Substitutions in a minibinder against CowN

The target is the N(2)-fixation sustaining protein CowN from Halorhodospira halophila.

Target sequence: MATADHEATGLDCDHAIRRLLRRIDAHIADEPRDSPVRRYLERELGGREGTEADTRLVVHAQINVVRELFERRSDADGLRLLSNIERECC

Starting binder sequence: SRRRRRRRRRERRGRRFRAVLIELDGEDVDDVVAALIDAGLLSPLDPSSPEEQEVQLNNYRRQIREYYRALAAGDTAGIPRFALYLAAL

Predicted structure:
Amino acid sequence: MATADHEATGLDCDHAIRRLLRRIDAHIADEPRDSPVRRYLERELGGREGTEADTRLVVHAQINVVRELFERRSDADGLRLLSNIERECC
Amino acid sequence: SRRRRRRRRRERRGRRFRAVLIELDGEDVDDVVAALIDAGLLSPLDPSSPEEQEVQLNNYRRQIREYYRALAAGDTAGIPRFALYLAAL
Repeated sequence: MATADHEATGLDCDHAIRRLLRRIDAHIADEPRDSPVRRYLERELGGREGTEADTRLVVHAQINVVRELFERRSDADGLRLLSNIERECC
Repeated sequence: SRRRRRRRRRERRGRRFRAVLIELDGEDVDDVVAALIDAGLLSPLDPSSPEEQEVQLNNYRRQIREYYRALAAGDTAGIPRFALYLAAL
């Protein structure tokens, strides 16, 4: 299975951020209801009604907590997505 | 216009953050956190759970450390970027 690697020119940051949020939501759902990291991220990321630009900013403000969650869950694909977002969308 | 007013508010807020951060360069990071909360620039720690407070506090510490790392390195793109991340907290 071979595909052309095109990562340097075409990251759609709004799409990437939406993918990241879906991944965060999945990991949060697997956390216990009283998990401190779950409660923190639900408060800081949940119920956002701002613009897409505000959402990008909020995600970047929380990115250290998100990275720790993905590391604890051994989500290598999530960590790669996170790294791409940090490099391309900041 | 609305665009110009939003830009001016972000710039003013960024200047407030940087003024405090520059004055406190070299201080213990927890003293910097306390000063930013007292100034109304960072949200207070959530009183409902000590464990949640620790997550919040560790994130504050890491973002402040990133700012000072950018400042020490002369990273002219990173300095305003990390100030904006702090402003979003």

All structures and effects described here come from computation, and none has been measured experimentally.

Round 1 tests E52D+R81T. Binder E52 lies against target R39 and Y40 and forms salt bridges with R39 and R43, while binder R81 touches target C90. The pair is expected to hurt greatly, and no reliable binding pose emerges. The shorter aspartate may fail to reach the arginines, although its effect is not isolated.

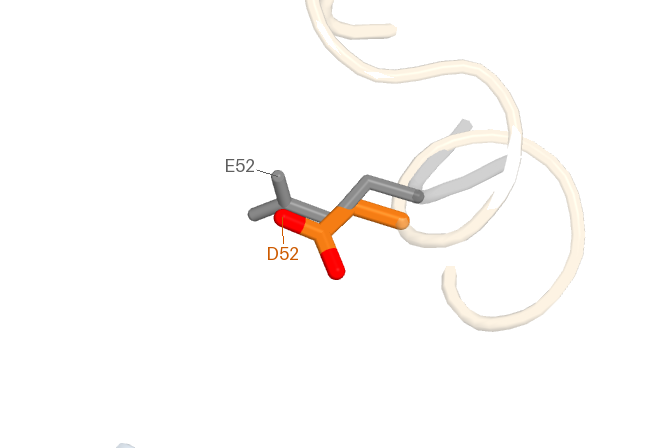
E52D in an overlay of the binders, with the old side chain gray and the new one orange; target residues, blue elsewhere, are too distant to draw. Each close-up shows one of several predicted models, with close polar atoms joined by dashes; the description keeps to bonds found in a majority of the models.

Round 2 makes N59Y+L89M. Binder N59 hydrogen-bonds to target Y40, Q62 and the A61 backbone and touches V65; binder L89 rests on target A61. These substitutions are expected to hurt severely. The binder cannot be placed with confidence, perhaps because tyrosine is too large for the polar site that asparagine occupies.

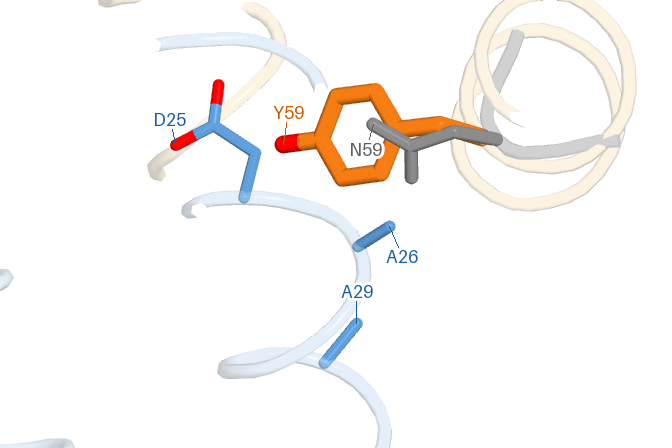
N59Y, with the old binder overlaid on the new pose, near target D25, A26 and A29.

In round 3, E52S+Y85W replaces the salt-bridging glutamate and binder Y85, which lies against target L57 and H60. This too is expected to hurt greatly, leaving the pose uncertain. Serine offers the target arginines no charge, and tryptophan may fit poorly.

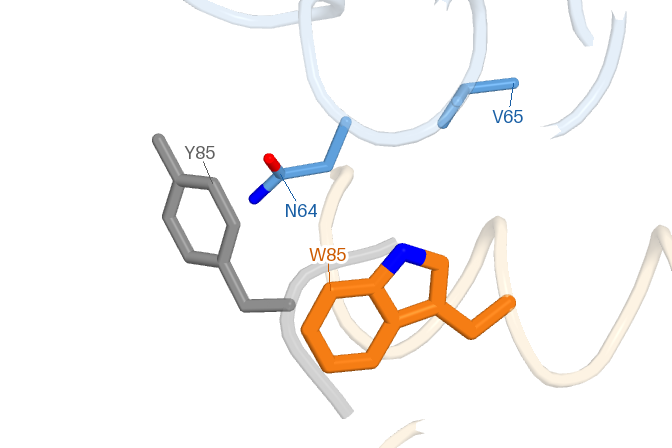
Y85W in an overlay on the new pose, with target N64 and V65.

Round 4 tests R81K+A88V, at positions touching target C90 and L57, respectively. Little change is expected, and the starting design is retained. Both contacts persist. Binder N59 gains a hydrogen bond to target N64, and binder Y85 reaches target A61 and the C90 backbone, but binder E52 stops packing against target R39. These conservative replacements appear to be tolerated.

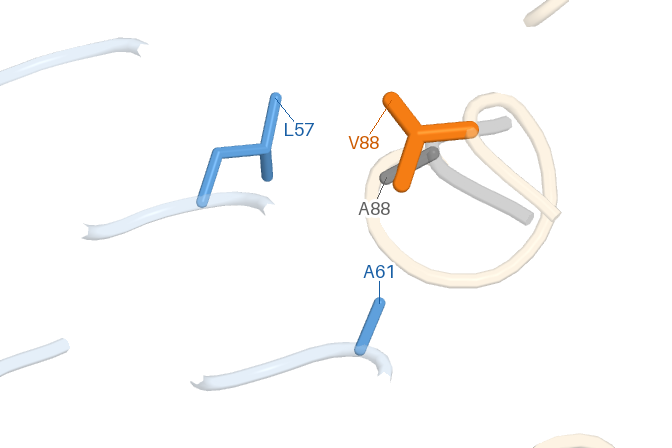
A88V beside target L57 and A61.

Round 5 introduces E51F+Y85E, where binder E51 touches target P36 and binder Y85 covers target L57 and H60. The combination is expected to hurt badly and gives no dependable pose. Exchanging an aromatic ring for a charge beside leucine is a plausible cause, though E51F may contribute.

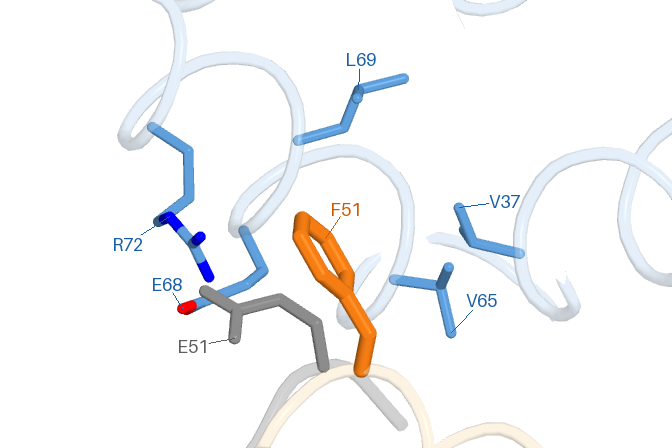
E51F in an overlay on the new pose, with target V37, V65, E68, L69 and R72.

In round 6, D46R+E52Q changes two binder residues that form salt bridges with target R43. It is expected to hurt greatly, and the complex is no longer well defined. Removing both acids and adding an arginine probably turns attraction to this basic patch into repulsion.

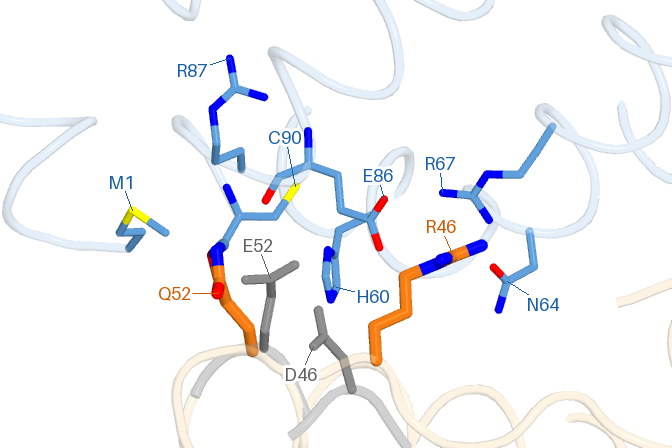
D46R+E52Q in an overlay on the new pose, with target residues including H60, N64, R67 and C90.

Round 7 applies N59F+Y85L to the hydrogen-bonding asparagine and the tyrosine on target L57 and H60. The pair is expected to hurt severely. No trustworthy contacts can be assigned, but the phenylalanine side chain cannot form the original hydrogen bonds, which may explain part of the loss.

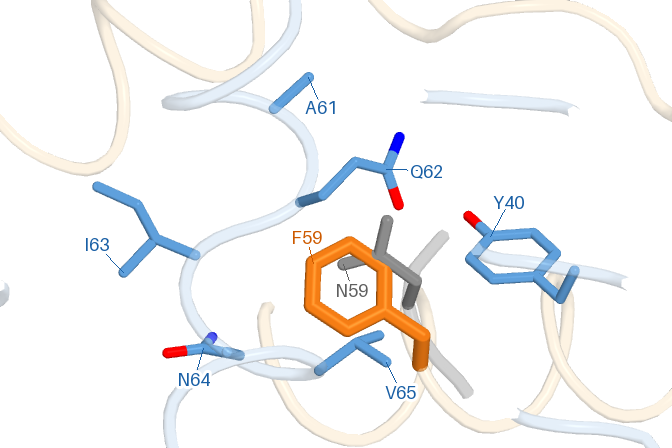
N59F with target Y40, A61, Q62, I63, N64 and V65.

Round 8 tests V55I+N59M. Binder V55 sits among target P36, Y40 and V65, one helical turn from the hydrogen bonds of binder N59. The expected effect is neutral, and neither substitution is kept. However, the binder adopts a different pose, with I55 on target R22 and R23 and M59 on target R22. The result therefore does not show that methionine suits the original site.

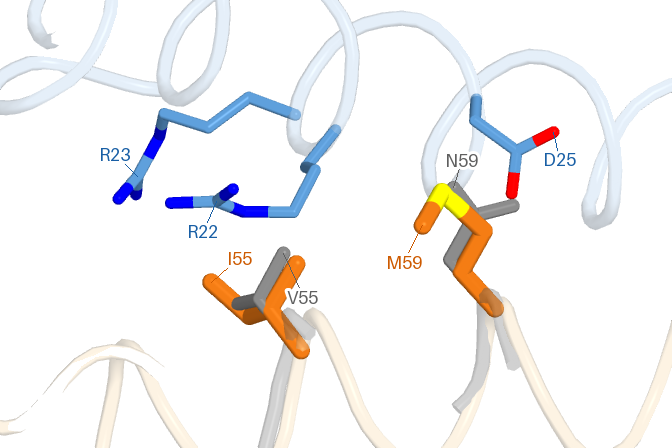
V55I+N59M in an overlay on the new pose, with target R22, R23 and D25.

Round 9 makes D46W+N59Q, replacing the aspartate paired with target R43 and the asparagine bonded to target Y40, A61 and Q62. This is expected to hurt, though with some doubt. Binder W46 lies on target Y40, R43 and E44, while binder Q59 keeps the bonds to target A61 and Q62 but only packs against Y40. The salt bridge from binder E52 to target R39 disappears, as does packing by binder V55 on target V65 and binder R62 on target N64. The longer glutamine may displace its helix.

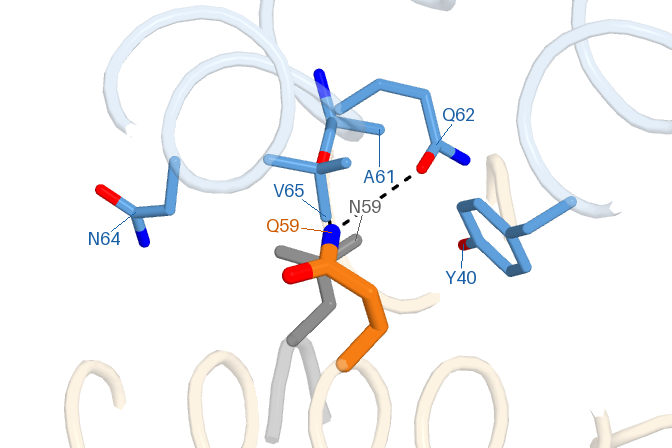
N59Q among target Y40, A61, Q62, N64 and V65.

In round 10, E51W+V55W alters two binder residues that share target P36. It is expected to hurt greatly, so the starting sequence remains the best design so far. No credible pose is found, possibly because two indole rings overcrowd this surface.

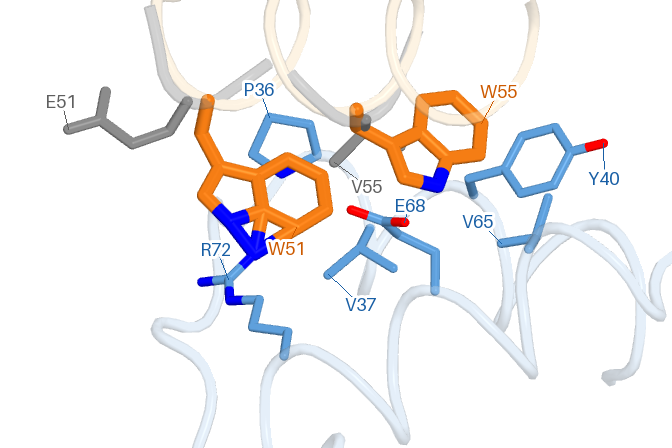
E51W+V55W in an overlay on the new pose, with target P36, V37, Y40, V65, E68 and R72.

Round 11 tests R13K+I22R in the binder's first helix, where neither residue makes a steady target contact. The pair is expected to help and is carried forward. The new side chains also lack steady contacts, so the interface does not explain the gain.

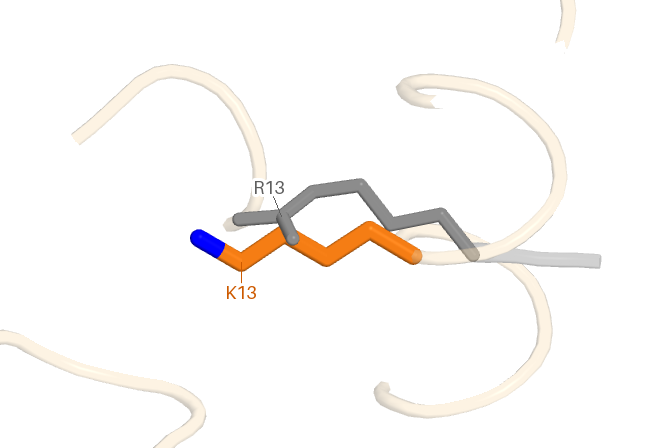
R13K, with no target residue near enough to draw.

Round 12 adds R3H+D46W. Binder R3 touches target T51, and binder D46 pairs with target R43. This is expected to help, and it becomes the best design so far. Binder H3 stays on target T51, and binder W46 packs against target R43 without the salt bridge. An indole can lie favorably along arginine, although R3H may share the credit. The result also suggests that N59Q was the liability in round 9.

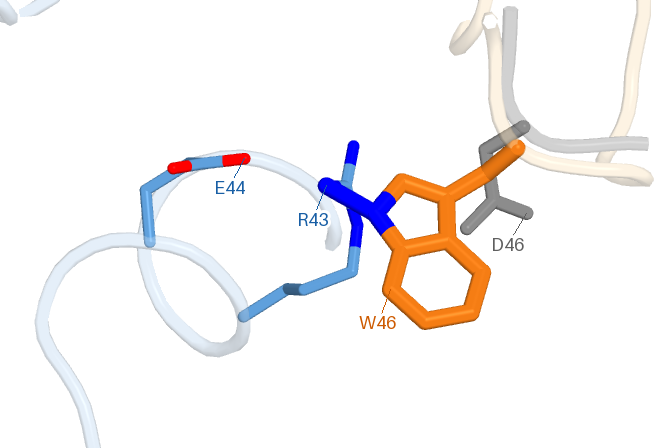
D46W beside target R43 and E44.

Round 13 makes R10Y+L89I. Binder R10 forms a salt bridge with target D54 and touches L57, while binder L89 meets target A61. No appreciable change is expected, and the pair is set aside. Binder Y10 lies on target A53 and L57, binder I89 retains target A61, and the backbones of binder A88 and I89 hydrogen-bond to target R48. These gains may be offset by the loss of the salt bridges from binder R6 and R10 to target D54.

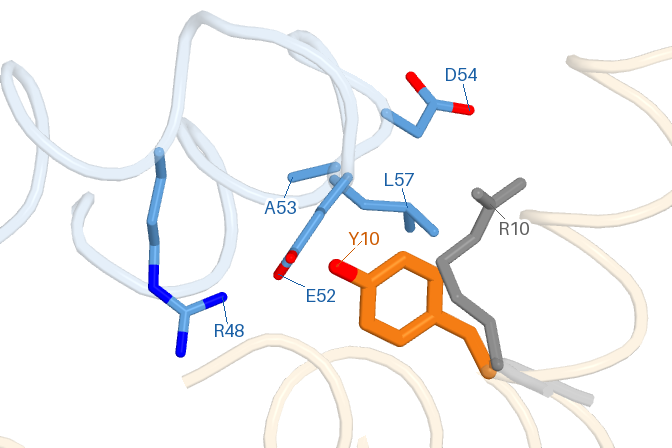
R10Y with target R48, E52, A53, D54 and L57.

Round 14 tests Q63I+L89W. Binder Q63 hydrogen-bonds to the backbone of target H60 and A61, and binder L89 touches target A61. The substitutions are expected to hurt. Binder I63 only grazes target A61 and N64, and binder W89 has no steady partner. Despite new contacts with target N64 and E68, binder Y85 and A88 leave target L57, and binder R10 loses its salt bridge. The bulky tryptophan may lift the binder's last helix away.

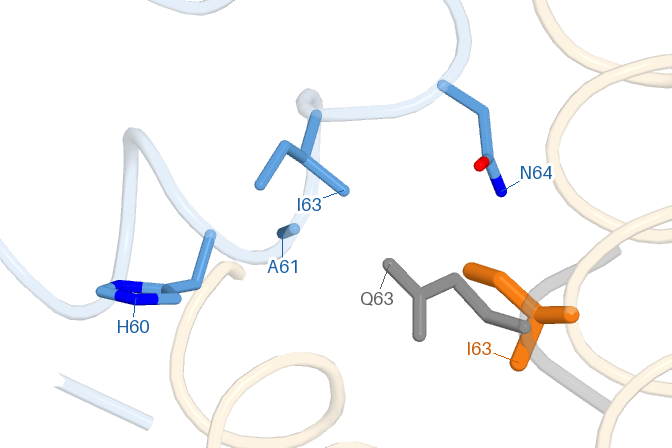
Q63I near target H60, A61, I63 and N64.

Round 15 introduces R62H+Q63L, replacing an arginine that rests on target N64 and the same backbone-bonding glutamine. The pair is expected to help and is kept. Binder H62 maintains the contact with target N64, and binder L63 packs against target A61. The glutamine's hydrogen bonds thus seem dispensable, and leucine may fit better than β-branched isoleucine, although neither is tested alone.

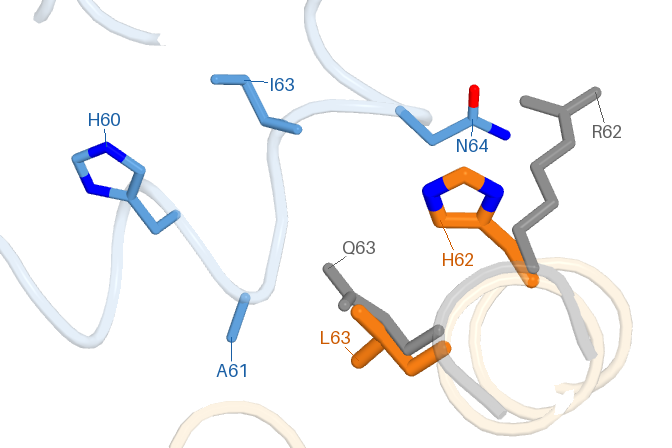
R62H+Q63L with target H60, A61, I63 and N64.

Round 16 makes R7Y+V55I. Binder R7 has no steady contact, and binder V55 meets target P36, Y40 and V65. The pair is expected to make little difference and is not adopted. Binder Y7 just brushes target L57, while binder I55 adds target V37 to the existing contacts, suggesting room for an extra carbon but little benefit from it.

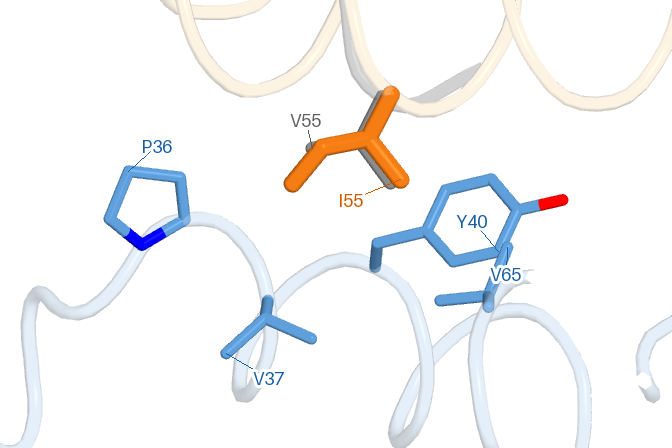
V55I among target P36, V37, Y40 and V65.

The best design overall is that of round 15, carrying R3H+R13K+I22R+D46W+R62H+Q63L. It is predicted to be far better than the start, and its interface is modelled with confidence.

Final binder sequence: SRHRRRRRRRERKGRRFRAVLRELDGEDVDDVVAALIDAGLLSPLWPSSPEEQEVQLNNYRHLIREYYRALAAGDTAGIPRFALYLAAL

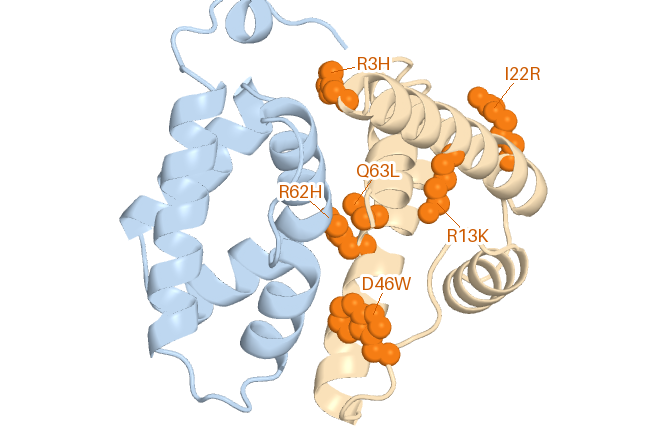
The final complex, with the target pale blue, the binder pale orange and the substituted side chains as orange spheres.

The predictions favor an interface built on the binder's third helix: glutamate at 52 for target R39 and R43, a compact aliphatic residue at 55 for target P36, Y40 and V65, and asparagine at 59 for hydrogen bonds to target Y40, A61 and Q62. Histidine at 62 and leucine at 63 together suit target N64 and A61. Around this core, they favor binder W46 across target Y40, R43 and E44, and binder Y85 with modest nonpolar residues at 84, 88 and 89 over target L57, H60 and A61. Binder R6 and R10 pair with target D54, though these salt bridges appear replaceable. Judging from paired substitutions, the changes to avoid are shortening or neutralizing binder E52, enlarging N59, replacing Y85, and placing large aromatic residues at 51, 55 or 89.